Side-chain substitutions in an antibody Fv modelled against a winged helix-turn-helix protein

The target was a winged helix-turn-helix domain-containing protein from Pseudomonadota, with the sequence: MTKSTRKDFRMVGPKPQTHLLLDHFSDKSSITAVEAAALYRIRSLSRRIVDLKKEGHRFSKQHSVDPTGQRYVRYHYLGLSQSGSAV

The starting antibody Fv had the sequence: VH: EVQLVESGGGVVQPGRSLRLSCAASGFIFGLADMHWVRQAPGKGLEWVAVISYNGGETYYADSVKGRFTISRDNSKSTLYLQMNNLRAEDTAVYYCARMRLIRSSSSDGYVGFLDYWGQGTLVTVSS VL: QSVLTQPPSVSAAPGQKVTISCSGSSSIDGNWAASWYQQLPGTAPKLLIYDNSNRASGIPDRFSGSKSGTSATLGITGLQTGDEADYYCGTWEGSLYLYVFGGGTKLTVL

Predicted complex (target, then binder):
């Protein structure tokens, strides 16, 4: 029986998009939907933020208006929820 | 500023073990994928291992599989390399490095690159 | 066998231009993305270029990168004696979770 090396690796789809966001937050403290689309081709930043919140990551929202008058949100990364490590 | 500081190198006999550490600061360590890369004296760079940000996935070069174990403790911002059954060809400077990931501008793939490196720690395997 | 092949050495005079090639073997995806690293004598490697042509933060624009087909090129203009170093190409083969380096190129500035 031959096992082929698979090229379909888990770096595409929603799970890899949250990996890209966490990598982004290792270096930068925040992101907007425009930045996520441009840098990572993430089409729904808000859904990925929800996915990350379910994994214990915390965020705050900064509401802003761009030069054209459109409202947008900048998400600031606040770290993981405390869960049993320090206490 | 990002700093990576390796330690734990030294002189050991073949067949012995050694554990390297890499202390990280200036970034959120637990969100970055981390690598070990080595360089034998007078030779080029050789990739050794990678560990995902949460420690859930590890991968190794064929030359070290079964002998080396990469690990991390995110609460201490520290990366480790456990090296067992050391051989003369493992003699090298060992670097830790942070990887960044982006989407490729020219394909559907990912681009990974090692944007910060430590100064290295020397491991000498000699009888 | 090396997956990424670089010339062992290149040389040029101060003020000149030099290029360093990195050729991908048939065993990697032809769409591989090049990173370039500089290693000055006695120091750790430093990132110069990623994603073929993007300069890392703080890298002067006399360092440039390009890719045509399966071959990547690092260009250095206005050579300085301080550019004398080893240069490595590298790539993340994410489908196999492997990082690969070329064999390195020693640049001598004469």
């Amino acid at each position: 029986m031959t096992k082929s090396t698979r090229k379909d690796f888990r770096m595409v789809g929603p799970k890899p998009q949250t990996h890209l966001l966490l990598d982004h937050f290792s270096d930068k403290s925040s992101i907007t939907a425009v930045e996520a689309a441009a840098l990572y081709r993430i089409r729904s930043l808000s859904r990925r933020i929800v996915d990350l919140k379910k994994e214990g990551h915390r965020f705050s929202k900064q509401h802003s208006v761009d030069p054209t008058g459109q409202r947008y949100v900048r998400y600031h990364y606040l770290g993981l929820s405390q869960s049993g490590s320090a206490v | 500023e990002v700093q990576l500081v390796e330690s734990g190198g030294g002189v050991v006999q073949p067949g012995r073990s050694l554990r390297l550490s890499c202390a990280a600061s200036g970034f959120i360590f637990g969100l970055a994928d981390m690598h070990w890369v080595r360089q034998a004296p007078g030779k080029g760079l050789e990739w050794v291992a990678v560990i995902s940000y949460n420690g859930g996935e590890t991968y190794y070069a064929d030359s070290v599989k079964g002998r080396f174990t990469i690990s991390r403790d995110n609460s201490k911002s520290t990366l480790y390399l456990q090296m067992n059954n050391l051989r003369a060809e493992d003699t090298a400077v060992y670097y830790c490095a942070r990887m960044r990931l982006i989407r490729s501008s020219s394909s559907d793939g990912y681009v990974g690159f090692l944007d910060y490196w430590g100064q290295g720690t020397l491991v000498t395997v000699s009888s | 066998q090396s997956v990424l092949t670089q010339p062992p050495s290149v040389s040029a005079a101060p003020g000149q231009k030099v290029t360093i090639s990195c050729s991908g073997s048939s065993s990697i995806d032809g769409n591989w993305a090049a990173s370039w690293y500089q290693q000055l004598p006695g120091t750790a490697p430093k990132l110069l270029i990623y994603d073929n042509s993007n300069r890392a933060s703080g890298i002067p624009d006399r360092f440039s990168g390009s890719k045509s087909g399966t071959s990547a090129t690092l260009g250095i203009t206005g050579l300085q004696t301080g550019d004398e170093a080893d240069y490595y190409c590298g790539t993340w083969e994410g489908s196999l979770y492997l990082y690969v380096f070329g064999g390195g190129t020693k640049l001598t500035v004469l």

The site centred on a helical stretch of the target, from Pro16 to Asp27, which offered nonpolar side chains alongside the acidic Asp23 and Asp27. Target Phe9, Tyr40, Arg41 and Tyr77 extended this surface. Antibody residues are marked HC (heavy chain) or LC (light chain) and numbered sequentially along each chain, while unmarked residues belong to the target. All structures and effects on binding were computed rather than measured.

1. The first candidate combined HC L31E with LC L96N. HC Leu31, in CDR-H1, rested against Leu22, Phe25, Ser26 and Tyr77, whereas LC Leu96 had no lasting contact. Upon these substitutions, the complex was predicted to form far less readily than with the starting design. No reliable pose emerged, plausibly because a carboxylate is costly to bury among largely nonpolar neighbours, although neither substitution was tested alone.

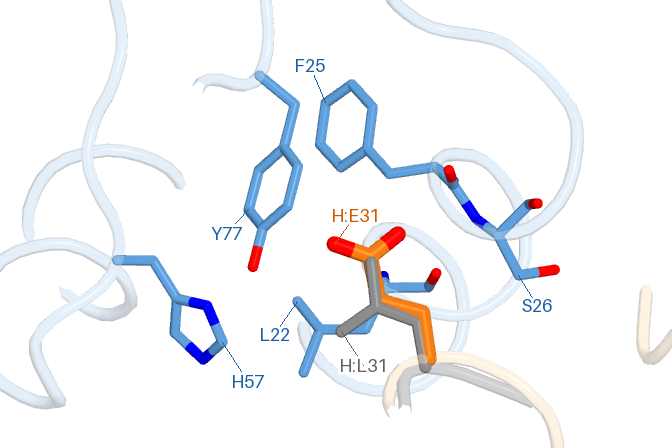
HC L31E is overlaid on the earlier pose near Leu22, Phe25 and Tyr77, with the old side chain gray, the new one orange and target residues blue. In every panel, a dashed line is a polar contact in that particular model; some don't hold up in repeat predictions, and the text doesn't count them.

2. HC R100L was introduced with LC W32F, G94S and S95G. HC Arg100, in CDR-H3, formed salt bridges with Asp23 and Asp27. LC Ser95 lay against Phe9, LC Gly94 grazed it, and LC Trp32 had no steady partner. What this set did was sharply reduce predicted binding. The antibody could not be placed with confidence, and lost charge pairing was one likely cause.

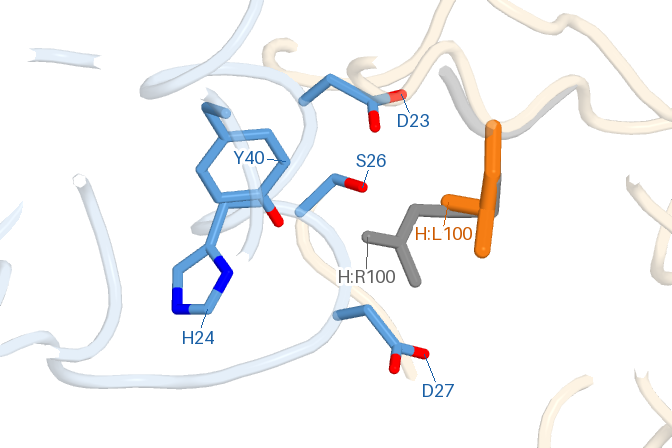
HC R100L is superimposed on the earlier pose beside Asp23 and Asp27.

3. The next candidate carried HC F27D, L31V, S104N and S107A. HC Phe27 brushed Ser26, HC Leu31 occupied the patch around Phe25, and HC Ser104 and Ser107 hydrogen-bonded to Arg41 through their backbones. In this variant, the modelled interaction was greatly weakened, with no dependable pose. Valine may have been too short for the patch, but the other substitutions could also have contributed.

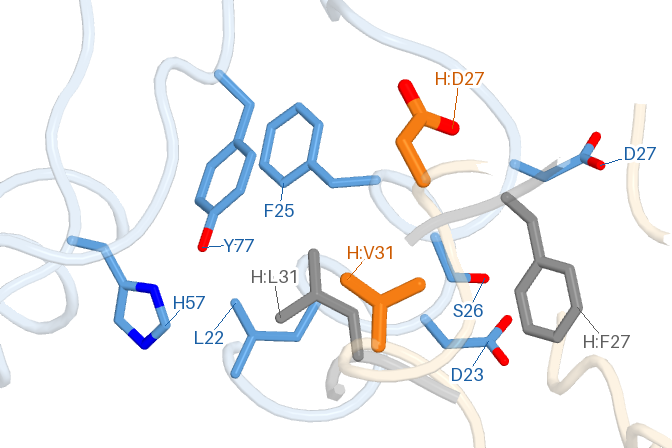
HC L31V and F27D are laid onto the earlier pose near Leu22, Phe25, Ser26 and Tyr77.

4. HC D33V was paired with LC A33G. HC Asp33, in CDR-H1, hydrogen-bonded to His19, while LC Ala33 did not consistently reach the target. With this pair, the complex was expected to form much less readily. The pose was unresolved, and the bond to His19, which valine's side chain cannot make, may have mattered in this background.

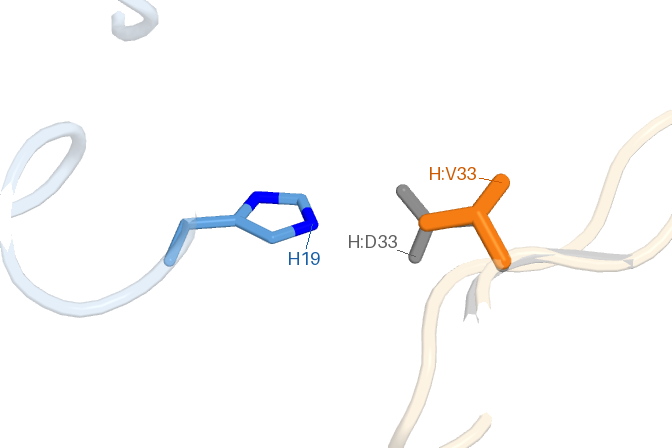
HC D33V is overlaid on the earlier pose next to His19.

5. HC R100L was then made alone, replacing the arginine that bridged Asp23 and Asp27. Its effect was to cut predicted binding severely, leaving no trustworthy pose. This isolated change suggested that the acidic pair needed a cationic partner here, a role leucine cannot fill. The starting design remained the current lead.

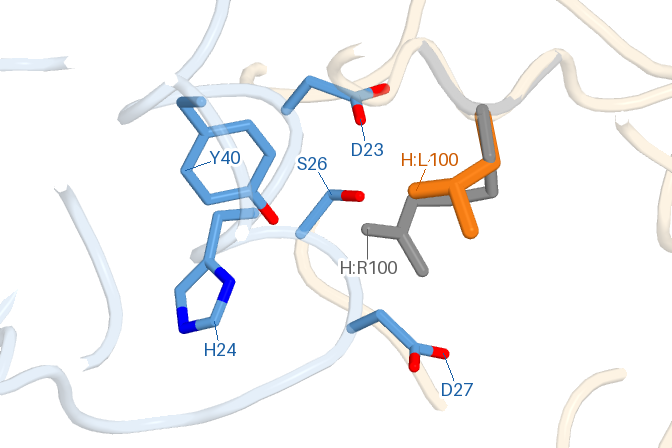
HC R100L is shown on the earlier pose with Asp23, Ser26 and Asp27.

6. HC A32N and Y110Q were combined with LC G94A and S95R. HC Ala32 skimmed Ser26, HC Tyr110 covered Pro16 and Leu20, and both LC residues lay by Phe9. In this candidate, the computed interaction was much weaker and its geometry uncertain. Glutamine may have covered the nonpolar surface less well than an aromatic ring, though its share of the loss was unknown.

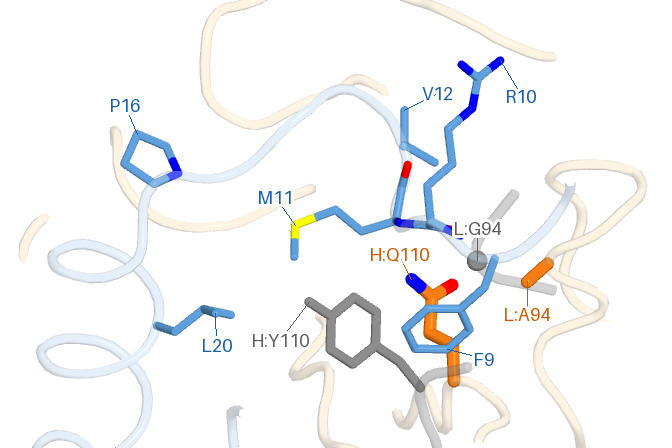
HC Y110Q and LC G94A are shown with Phe9, Pro16 and Leu20.

7. HC R100K and I102Y altered CDR-H3, where the arginine paired with Asp23 and Asp27 and the isoleucine lightly touched Leu20, Leu39 and Tyr40. Upon these substitutions, the complex was predicted to form more readily, and the candidate became the current lead. In a shifted pose, HC Lys100 kept the salt bridges and added hydrogen bonds to Ser26 and the Asp23 backbone, while HC Tyr102 only grazed Leu20. HC Ile28 and Leu101 gained packing against Ser26 and Asp23, respectively. Retained charge with added hydrogen bonding might explain the gain, but neither substitution could be credited separately.

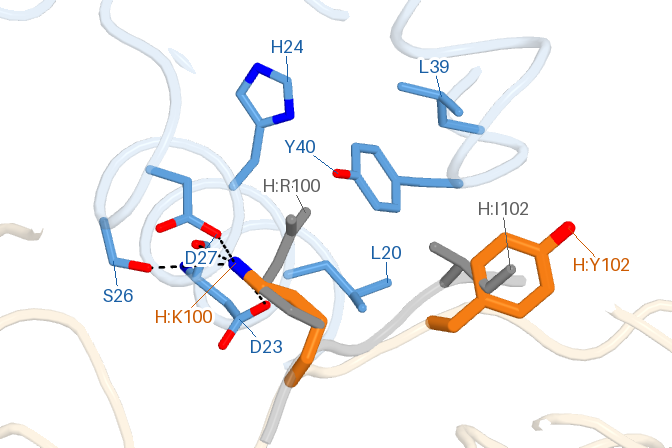
HC R100K and I102Y are shown with Leu20, Asp23, Ser26, Asp27 and Tyr40.

8. HC D33V was made alone in the current lead, removing the aspartate bonded to His19. What it did was lower predicted binding steeply. The pose moved, bringing HC Val33 against Val12 and LC Tyr97 against Arg10, while HC Tyr53 lost its packing with His19. Here the new contacts apparently did not repay the loosened hold on that histidine.

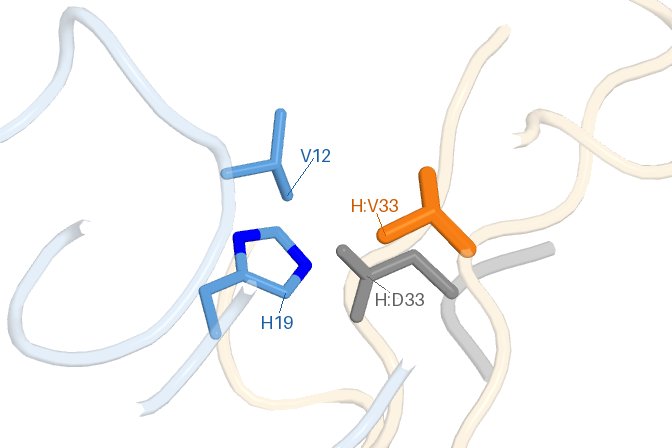
HC D33V is shown with Val12 and His19.

9. HC K100R was coupled with HC R103Q. The lysine engaged Asp23, Ser26 and Asp27, and HC Arg103 lay against Tyr40 and the like-charged Arg41. In this variant, the predicted interaction was greatly weakened. The pose shifted, yet HC Arg100 retained the salt bridges and HC Gln103 still met Tyr40 and Arg41. The contacts did not explain the loss, especially as a possible repulsion had been removed.

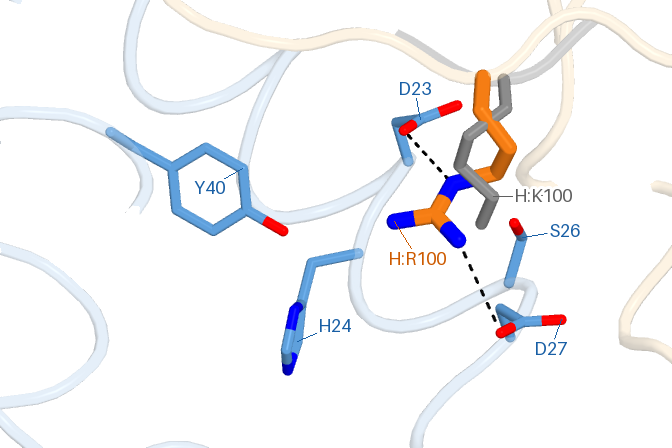
HC K100R is shown with Asp23, Ser26 and Asp27.

10. HC A32Q, N54D and R98P accompanied LC D29G. HC Ala32 and Asn54 made glancing contact with Ser26 and Val87, respectively, while salt bridges joined HC Arg98 to Asp27 and LC Asp29 to Arg6. After these changes, the complex was expected to form far less readily, and no credible pose was found. Removing the charged partners probably contributed, and proline may also have distorted the base of CDR-H3.

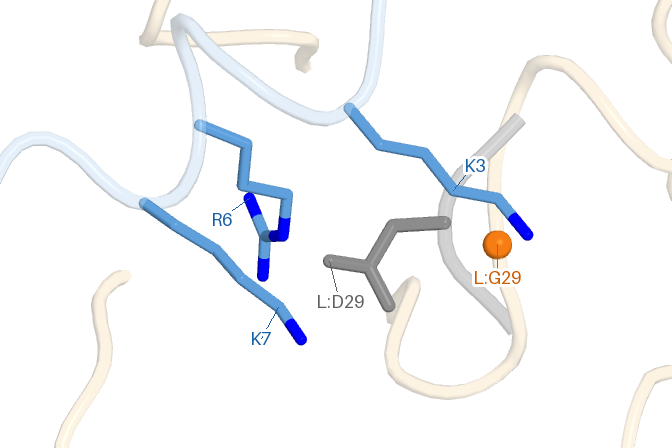
LC D29G is superimposed on the earlier pose near Lys3, Arg6 and Lys7.

11. HC G112L replaced a CDR-H3 glycine that had no stable contact with the target. The effect was to reduce predicted binding. The leucine likewise found no steady partner, although the pose moved and LC Tyr97 reached Asp8. In this setting, the added bulk may have disturbed the loop without earning any packing in return.

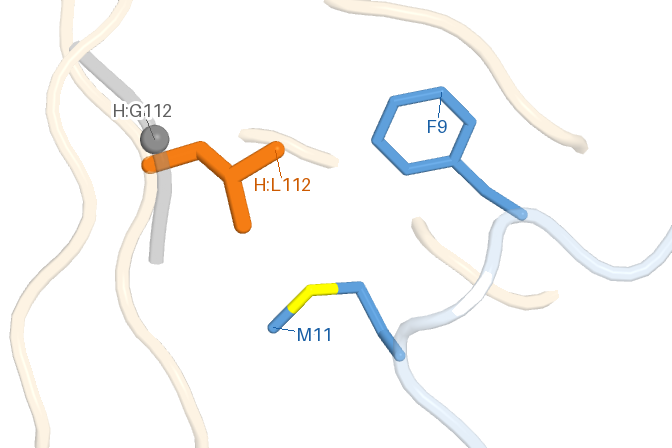
HC G112L is shown with Phe9 and Met11.

12. HC V111T changed the adjacent valine, which also lacked a lasting contact. In this variant, the modelled interaction was strengthened, and the substitution was carried into the current lead. The threonine merely brushed Phe9, but the altered pose set HC Glu57 against Val12 and HC Leu101 against Phe9. The benefit therefore seemed indirect, perhaps because a polar side chain of similar shape let the loop settle differently.

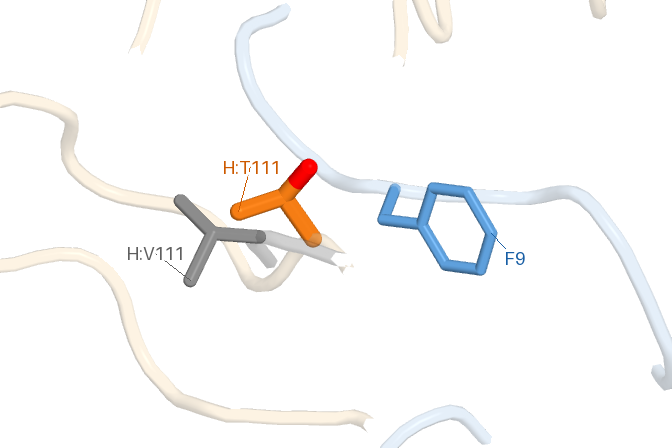
HC V111T is shown with Phe9.

13. HC I28L, Y53V and Y59Q were joined by LC S95P. HC Ile28 contacted Ser26 and Tyr77. In CDR-H2, HC Tyr53 lay on His19 and Leu22, and HC Tyr59 on Met11, while LC Ser95 skimmed Lys3 and Ser4. Upon these substitutions, the complex was predicted to form much less readily. HC Leu28 preserved the isoleucine's contacts, but HC Val53 scarcely reached its partners, HC Gln59 disengaged, and packing elsewhere on Phe9 and Val12 was lost. Removal of the broad aromatic rings was a plausible, though unisolated, cause.

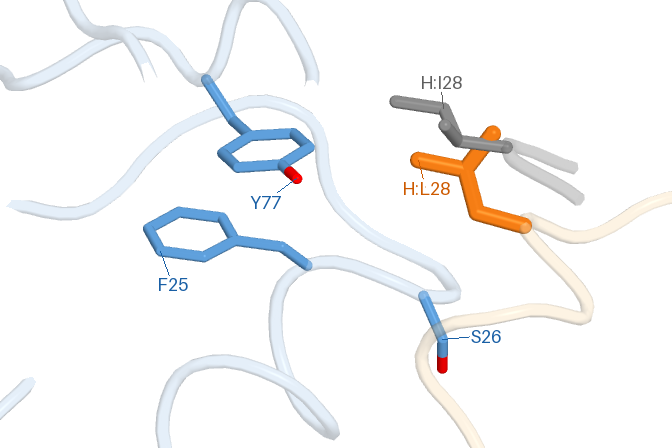
HC I28L is shown with Phe25, Ser26 and Tyr77.

14. HC D33G and L101A were made with LC S95D and L98G. HC Asp33 bonded to His19, and HC Leu101 nestled against Phe9, His19 and Asp23, whereas the LC residues had marginal contact at most. What this combination did was greatly diminish expected binding. No pose could be assigned reliably, possibly because the shortened side chains left gaps and the glycines loosened the loops.

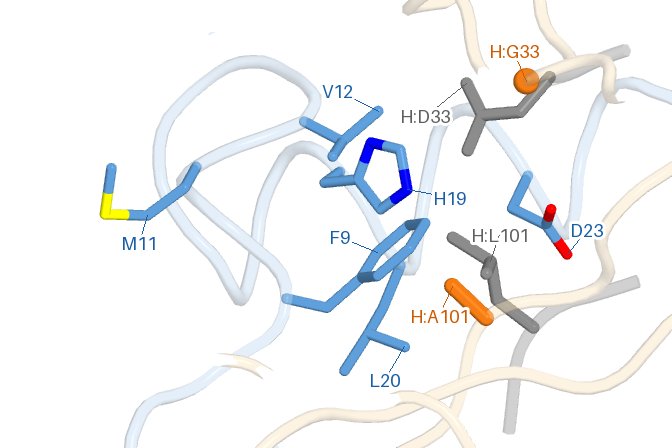
HC L101A and D33G are shown with Phe9, His19, Leu20 and Asp23.

15. HC D33V, M99Q, K100R and G112L were introduced together. HC Asp33 bonded to His19, HC Met99 grazed Phe9 and Asp23, HC Lys100 bridged Asp23 and Asp27, and HC Gly112 had no steady partner. In this variant, the predicted interaction was strengthened, making it the current lead. The pose shifted, and HC Leu112 now lay against Phe9. HC Arg100 kept the salt bridges and bonded to Ser26, while HC Val33 and Gln99 made only light contacts. HC Val50 and Tyr59 closed onto Val12 and HC Glu57 bonded to the Gly13 backbone, although some packing on His19, Asp23 and Tyr40 was lost. A fuller grip on the target's Phe9–Gly13 loop may have offset the missing His19 bond. Since HC D33V and G112L had each been unfavorable alone, their effects probably depended on the accompanying substitutions or on HC Thr111.

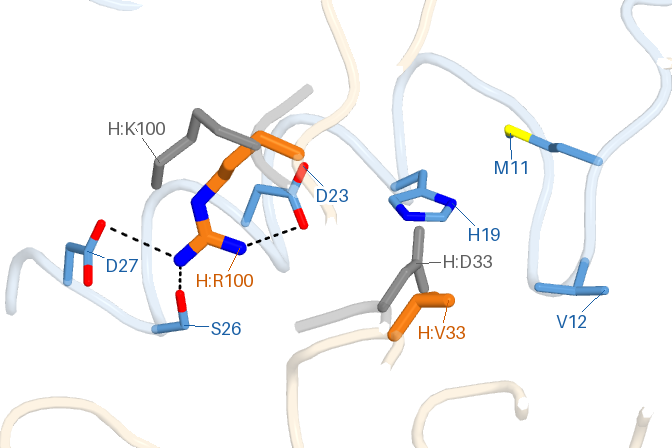
HC K100R and D33V are shown with Val12, His19, Asp23, Ser26 and Asp27.

This last candidate was the best overall and was predicted to bind far better than the starting design. It carried HC D33V, M99Q, I102Y, V111T and G112L, with HC Arg100 restored and the light chain unchanged.

Its sequence was: VH: EVQLVESGGGVVQPGRSLRLSCAASGFIFGLAVMHWVRQAPGKGLEWVAVISYNGGETYYADSVKGRFTISRDNSKSTLYLQMNNLRAEDTAVYYCARQRLYRSSSSDGYTLFLDYWGQGTLVTVSS VL: QSVLTQPPSVSAAPGQKVTISCSGSSSIDGNWAASWYQQLPGTAPKLLIYDNSNRASGIPDRFSGSKSGTSATLGITGLQTGDEADYYCGTWEGSLYLYVFGGGTKLTVL

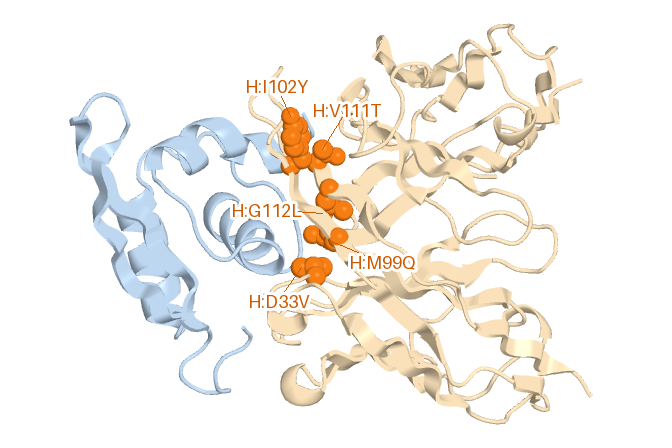
The final complex is shown with the target pale blue, the antibody pale orange and side chains that differ from the start as orange spheres.

Taken together, the predictions favored a binder that met the target's Asp23 and Asp27 with positive charge, supplied by arginine or lysine at HC position 100 and supported by HC Arg98. They also favored substantial nonpolar or aromatic side chains around that anchor: HC Leu31 against Leu22, Phe25 and Tyr77, HC Leu101 between Phe9 and the helix, and HC Tyr53 and Tyr110 over Pro14 and Pro16. Substitutions at these nonpolar positions were tested only in combination, so their individual importance remained an inference. The best design additionally held the Phe9–Gly13 loop through HC Val50, Glu57, Tyr59 and Leu112 and LC Trp92 and Tyr97, while the backbones of HC Ile28 and Ser104 bonded to Ser26 and Arg41.

The predictions argued against leucine in place of the cation at HC position 100 and, more tentatively, against shrinking the packing residues or making them polar. Neutralizing HC Arg103 brought no evident benefit despite its nearness to Arg41. Giving up the His19 hydrogen bond at HC position 33, or adding bulk at HC position 112, was tolerated only in a combination that engaged the target's loop more fully.